Side-chain replacements in a minibinder against cytochrome c

The target was cytochrome c from Pseudomonadota.

Target sequence: MKNKLLISLLLLTWTAMPAIAGKEEEQQIKTRQSAYIFLGWNTNRIKSQVVDYPKTFNKDEVQAAANVIAAIANSGLGKLYGPGTDEGVGWKKTRLNPEFFQKQEEARKIAITFNQEANELAKVAASGDIFAIKNQFGKLSESCKSCHDSFRLRESF

Starting minibinder: DDDDEDDSPDVVWEIFIILFHTNEDDPDEAIRRANREARERQDRLLARDPERVRQRFIEFFII

Folding the sequences together gives this model.
Amino acid sequence: MKNKLLISLLLLTWTAMPAIAGKEEEQQIKTRQSAYIFLGWNTNRIKSQVVDYPKTFNKDEVQAAANVIAAIANSGLGKLYGPGTDEGVGWKKTRLNPEFFQKQEEARKIAITFNQEANELAKVAASGDIFAIKNQFGKLSESCKSCHDSFRLRESF
Amino acid sequence: DDDDEDDSPDVVWEIFIILFHTNEDDPDEAIRRANREARERQDRLLARDPERVRQRFIEFFII
Repeated sequence: MKNKLLISLLLLTWTAMPAIAGKEEEQQIKTRQSAYIFLGWNTNRIKSQVVDYPKTFNKDEVQAAANVIAAIANSGLGKLYGPGTDEGVGWKKTRLNPEFFQKQEEARKIAITFNQEANELAKVAASGDIFAIKNQFGKLSESCKSCHDSFRLRESF
Repeated sequence: DDDDEDDSPDVVWEIFIILFHTNEDDPDEAIRRANREARERQDRLLARDPERVRQRFIEFFII
């Protein structure tokens, strides 16, 4: 009888607590910010070798970074933009513009372009042609800028 | 507004974008000048603190 009561209380508490909605949104924000930190880290590895210090160019390192960028682009990031994720704190307060949820077709087109440019960068990086890599890296970088120009709030608020 | 104008994430990113879209060999003098000025600014930032520049570049991506 005591064990049955304890089991019943455990089950009730498990099923009764879906109501902390803010935690799910903040976990999505934290997860996408983590992905963007790693994306940025790998993007900087390419920047370092094709922009800052081109004499240090290493094909294998640039290719590895490009492959990671493509994997992140193809990872299903869109699932981390659930309703309400324009407010809250992940690692930092989100800077997502609420218009993201109102302009979904524009956001989708930008995401498709980013995926295409990231996949092409991984393909081009396999060639080891630093000029081709730099050119394609520029196209990828424009797709990053396009999303930020449309959907990222300024910091100074 | 809290960012140091010299090396904020937006500034680091803008210098990077200029360096991609400009070339020292471009026939247009205005474009060559923009590239040279951006390269000089990038070189100063990297000489001062390369790890700070890397961190500012990464911070640009966080949404």

All structures and all gains or losses in binding were computed predictions, and none was checked by experiment.

1. Phe57Asn replaced a ring in binder helix 3 that lay against target Thr43, Asn44 and Lys47. The mutant was predicted to bind far more weakly than the start, which remained the working design. No reliable complex emerged, but a short amide probably could not cover the surface that the ring had.

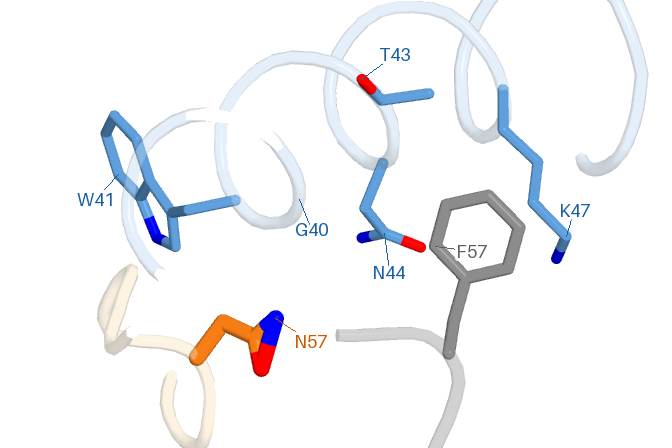
Phe57Asn overlaid on the starting pose, with the old side chain gray, the new one orange and target residues, including Thr43, Asn44 and Lys47, blue. Here and below, any dashes link polar atoms that lie close in one sampled model; the discussion ignores those that don't recur across predictions.

2. Phe57Leu/Phe61Val changed the same ring and another one turn along, which touched target Tyr36, Gly40, Thr43 and Cys144. Computed binding went down sharply, and the binder could not be placed with confidence. Smaller hydrophobic groups may have left the site underfilled, though neither replacement could be blamed alone.

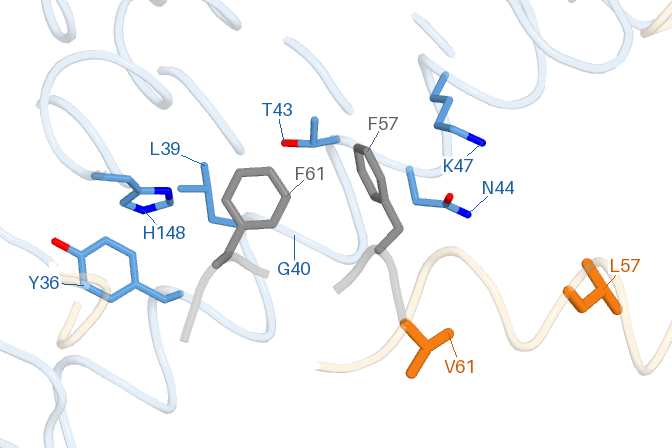
Phe57Leu/Phe61Val on the starting pose, near target Tyr36, Thr43 and Lys47.

3. Phe57Tyr added a hydroxyl to the ring resting on target Thr43, Asn44 and Lys47. It came out far behind in the prediction, with no dependable pose. Aromatic character alone seemed insufficient, perhaps because the hydroxyl lacked room or a hydrogen-bonding partner.

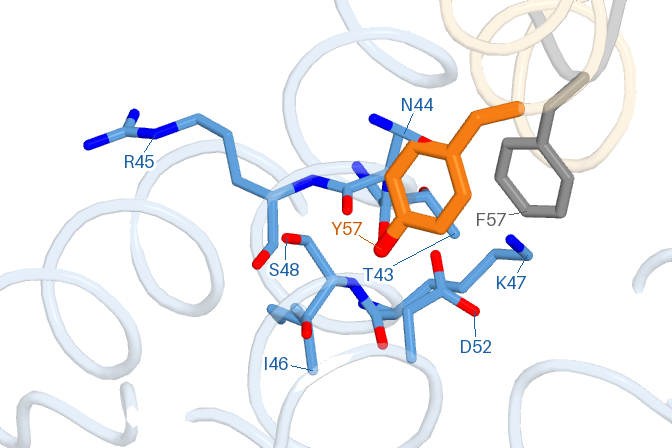
Phe57Tyr on the starting pose, near target Thr43, Asn44 and Lys47.

4. Trp13Phe/Ile17Leu altered binder helix 1, where the tryptophan met target Ser141 and Cys144 and the isoleucine only grazed Ser141. The pair was predicted to diminish binding greatly, and its placement was uncertain. Loss of the broad indole was a plausible cause, but the leucine could also have contributed.

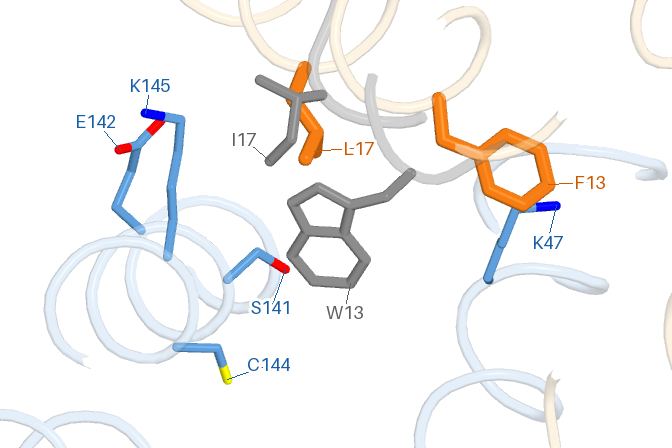
Trp13Phe/Ile17Leu on the starting pose, near target Ser141, Cys144 and Lys145.

5. Arg39Trp/Leu46Asn changed binder helix 2. The arginine had hydrogen-bonded to the backbone of target Val51 and Asp52, and the leucine had leaned on Asp52. By the score, the mutant was far inferior. It gave no trustworthy complex, possibly because both the arginine's bonds and the leucine's packing were disturbed.

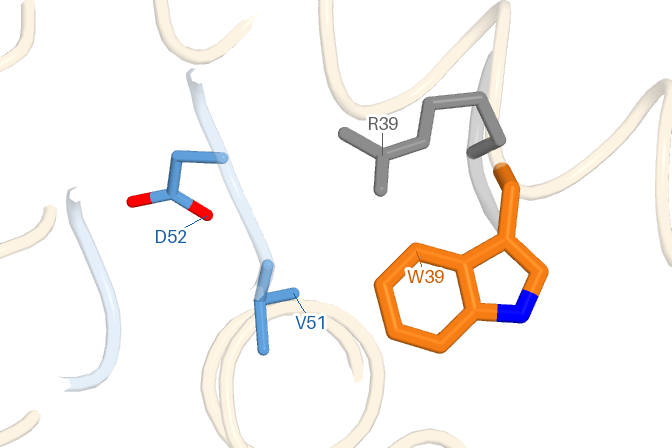
Arg39Trp on the starting pose, near target Val51 and Asp52.

6. Phe16Glu replaced a helix 1 ring nestled among target Lys47, Val51, Phe137 and Ser141. Computed binding fell steeply, leaving the pose unresolved. Burying a carboxylate beside valine and phenylalanine probably cost more than the nearby lysine could repay.

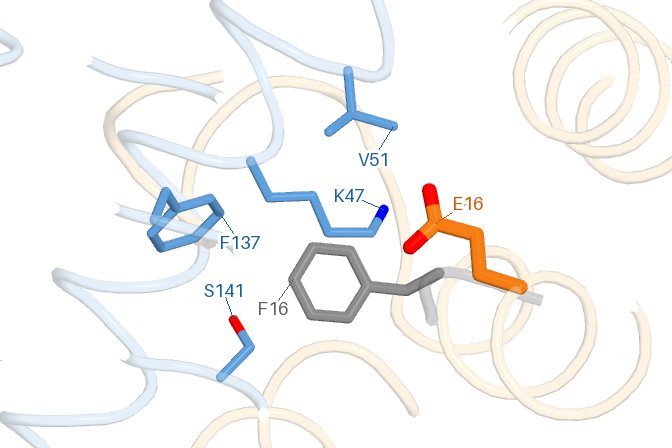
Phe16Glu on the starting pose, near target Lys47, Val51, Phe137 and Ser141.

7. Arg39Leu/Glu59Arg exchanged the arginine bonded to the backbone of target Val51 and Asp52, along with a helix 3 glutamate that brushed target Lys92 and Arg152. Much weaker binding was predicted, without a credible pose. Leucine's side chain cannot donate hydrogen bonds, and the new arginine may have met repulsion, but the two effects were not separated.

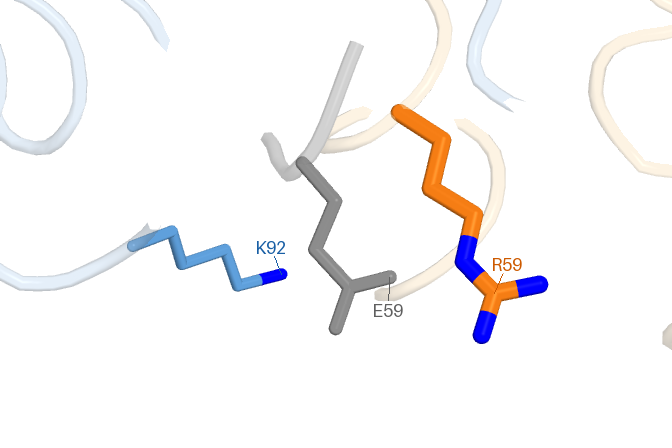
Glu59Arg on the starting pose, near target Lys92.

8. Asp10Trp put an indole in place of a helix 1 carboxylate that lightly touched target Arg152. The prediction left this mutant far behind and its position in doubt. A bulky neutral group probably suited the arginine's surroundings less than a small acid did.

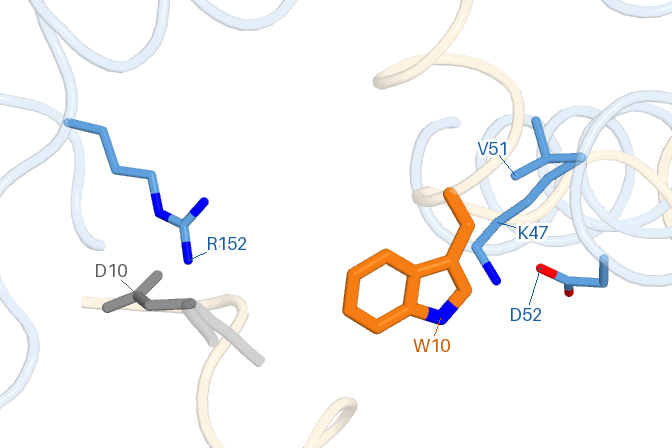
Asp10Trp on the starting pose, with target Lys47, Asp52 and Arg152.

9. Phe60Ser replaced a helix 3 residue that rested on target His148 and Arg152 and hydrogen-bonded to Arg152 through its backbone. It was predicted to boost binding greatly and became the working design. Serine kept only the backbone bond, while binder Asp10 gained a salt bridge to target Arg95 and hydrogen bonds with Glu155. Some contacts lapsed, including the bond from binder His21 to target Glu142. Removing the ring may have let this charged edge of the target settle closer.

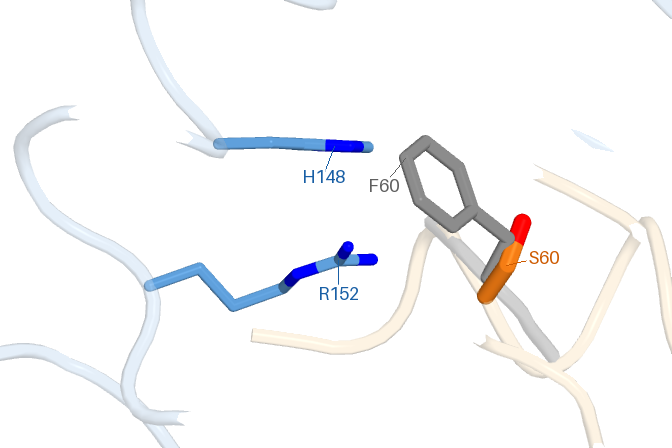
Phe60Ser beside target His148 and Arg152.

10. Asp10Leu/Arg54Pro was made with Ser60 in place. The aspartate had formed salt bridges with target Arg95 and Arg152 and hydrogen bonds with Glu155, while the helix 3 arginine had touched target Asn44. The mutant scored far below the working design and yielded no convincing complex. Lost charge pairing, a helix distorted by proline, or both could have been responsible.

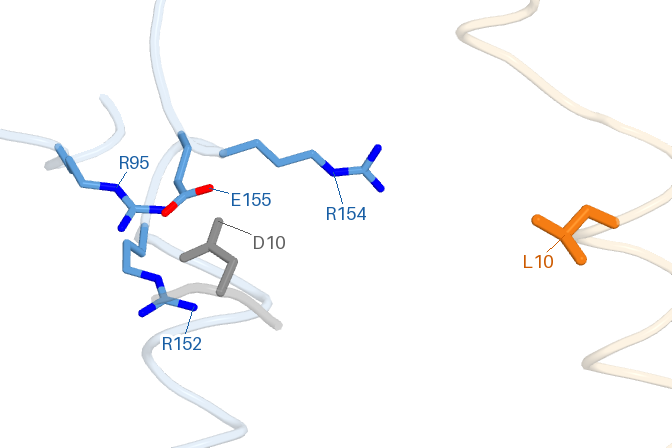
Asp10Leu on the working design's pose, near target Arg95, Arg152 and Glu155.

11. Phe57Thr set a branched, hydroxyl-bearing residue where the ring met target Thr43, Asn44 and Lys47. Computed binding dropped a long way, and no pose was secure. Threonine, like asparagine, was probably too small and polar to stand in for the ring.

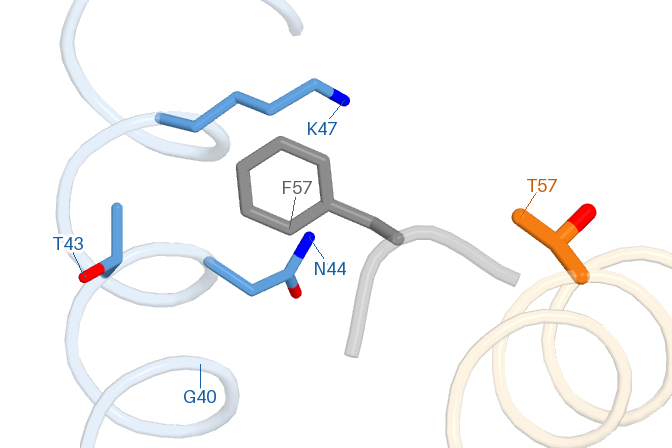
Phe57Thr on the working design's pose, near target Thr43, Asn44 and Lys47.

12. Glu5Asp shortened an acid in the binder's N-terminal loop that had no lasting contact with the target. Predicted binding was essentially unchanged, and the replacement was not kept. The aspartate also found no steady partner, so a neutral result was reasonable despite small packing shifts elsewhere.

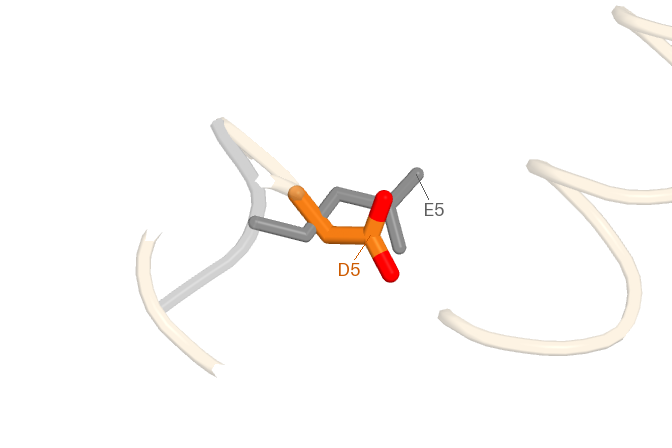
Glu5Asp, with no target residue near enough to be drawn.

13. Ile63Trp enlarged the binder's C-terminal residue, which lay against target Tyr36, Leu96 and Arg152 while its backbone bonded to Arg32, Thr94 and Arg95. The mutant was predicted to bind more weakly. The indole reached target Cys147, His148 and Phe151 and hydrogen-bonded to His148, but the Tyr36 contact and the Arg32 bond disappeared. Its bulk may have pulled the terminus out of a better seat.

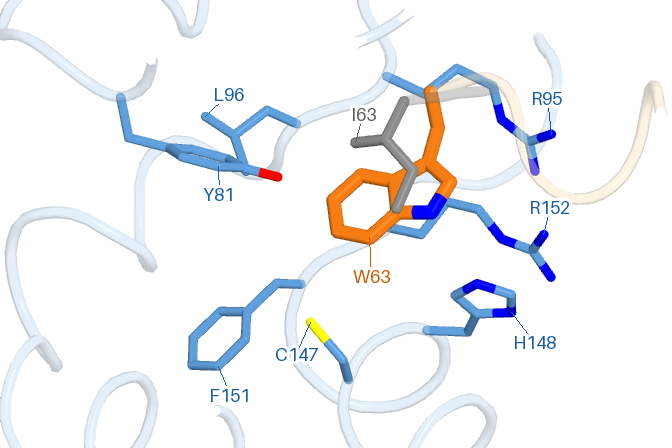
Ile63Trp among target Arg95, Leu96, His148 and Phe151.

14. Phe20Val trimmed a helix 1 side chain in contact with target Val51, Phe137 and Gly138. Computed binding went up, and Val20 joined Ser60 in the working design. Valine retained those partners. Binder Leu19 gained contact with target Val51 and a backbone bond to Lys134, and binder His21 moved from target Lys145 to Gly138, although binder Asp10 lost its bonds to target Glu155. The smaller group probably let this end of the helix sit closer.

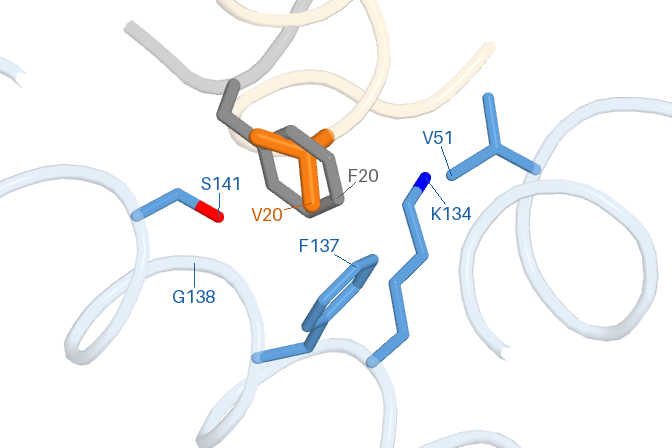
Phe20Val beside target Val51, Lys134, Phe137 and Gly138.

15. Phe57Ser exchanged the ring covering target Thr43, Asn44 and Lys47 for a hydroxymethyl group. It proved far inferior by the score and could not be positioned reliably. Together with the earlier mutants, this suggested a need for both the size and the nonpolar tip of phenylalanine.

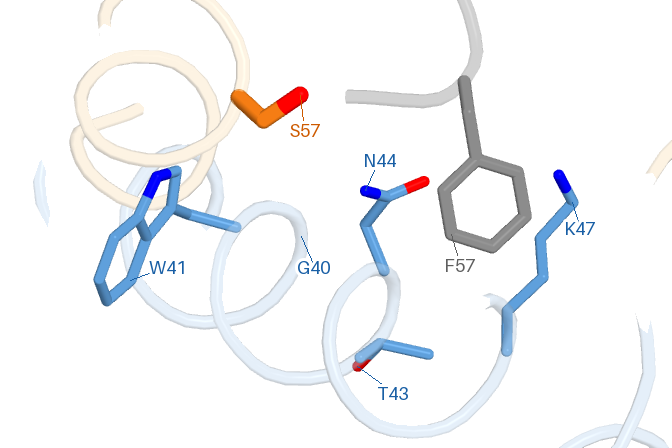
Phe57Ser on the working design's pose, near target Thr43, Asn44 and Lys47.

16. Phe61Trp widened the helix 3 ring seated on target Tyr36, Leu39, Gly40 and Thr43. The replacement was predicted to diminish binding. Tryptophan traded target Tyr36 for Cys144, and binder Ile63 lost its backbone bond to target Arg32. The resemblance to Ile63Trp suggested that extra bulk here displaced the binder's tail.

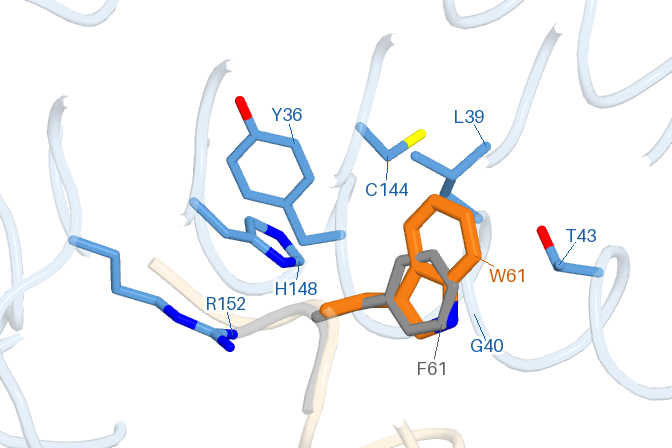
Phe61Trp among target Tyr36, Leu39, Gly40, Thr43 and Cys144.

17. Pro9Glu/Leu46Tyr changed a helix 1 proline with no steady target partner and a helix 2 leucine that by then only skimmed target Asp52 and Tyr53. The mutant came out ahead in the prediction, and both replacements were kept. Glu9 formed salt bridges with target Arg95 and Arg152, despite the like charge of nearby Glu155. Tyr46 lay on target Asp52 and hydrogen-bonded to it and to Lys47. Binder Asp10 switched from target Arg152 to Arg154. Either set of new polar contacts, or both, could have supplied the gain.

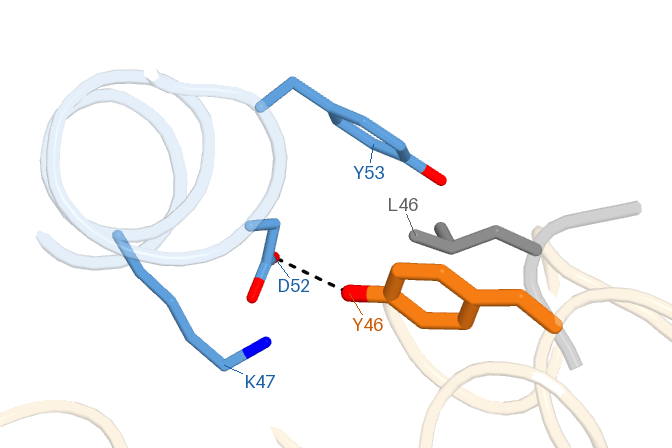
Leu46Tyr beside target Lys47, Asp52 and Tyr53.

The best design overall carried Pro9Glu/Phe20Val/Leu46Tyr/Phe60Ser. Its interface was modelled with confidence, and it was predicted to bind far more tightly than the start.

Final sequence: DDDDEDDSEDVVWEIFIILVHTNEDDPDEAIRRANREARERQDRLYARDPERVRQRFIESFII

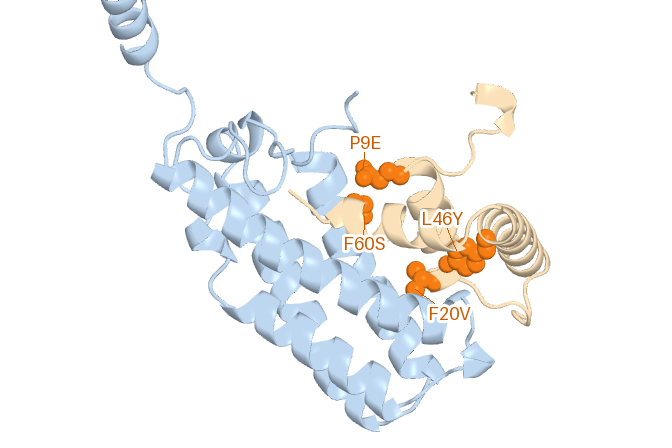
The final complex, with the target pale blue, the binder pale orange and the side chains that differ from the start as orange spheres.

The predictions favored a closely fitted hydrophobic center: binder Phe57 on target Thr43, Asn44 and Lys47, binder Phe61 over target Tyr36 and Gly40, and binder Phe16 against target Val51 and Phe137. Compact side chains suited binder positions 20 (valine), 60 (serine) and 63 (isoleucine). Around this center, the favored design placed acids at positions 9 and 10 toward target Arg95, Arg152 and Arg154, and hydrogen-bond donors at 39 and 46 toward target Asp52. Support for binder Glu9, Trp13, Arg39 and Tyr46 came only from paired replacements. The predictions argued against every tested departure from Phe57, even tyrosine, against an acid at position 16, and against tryptophan at positions 10, 61 and 63.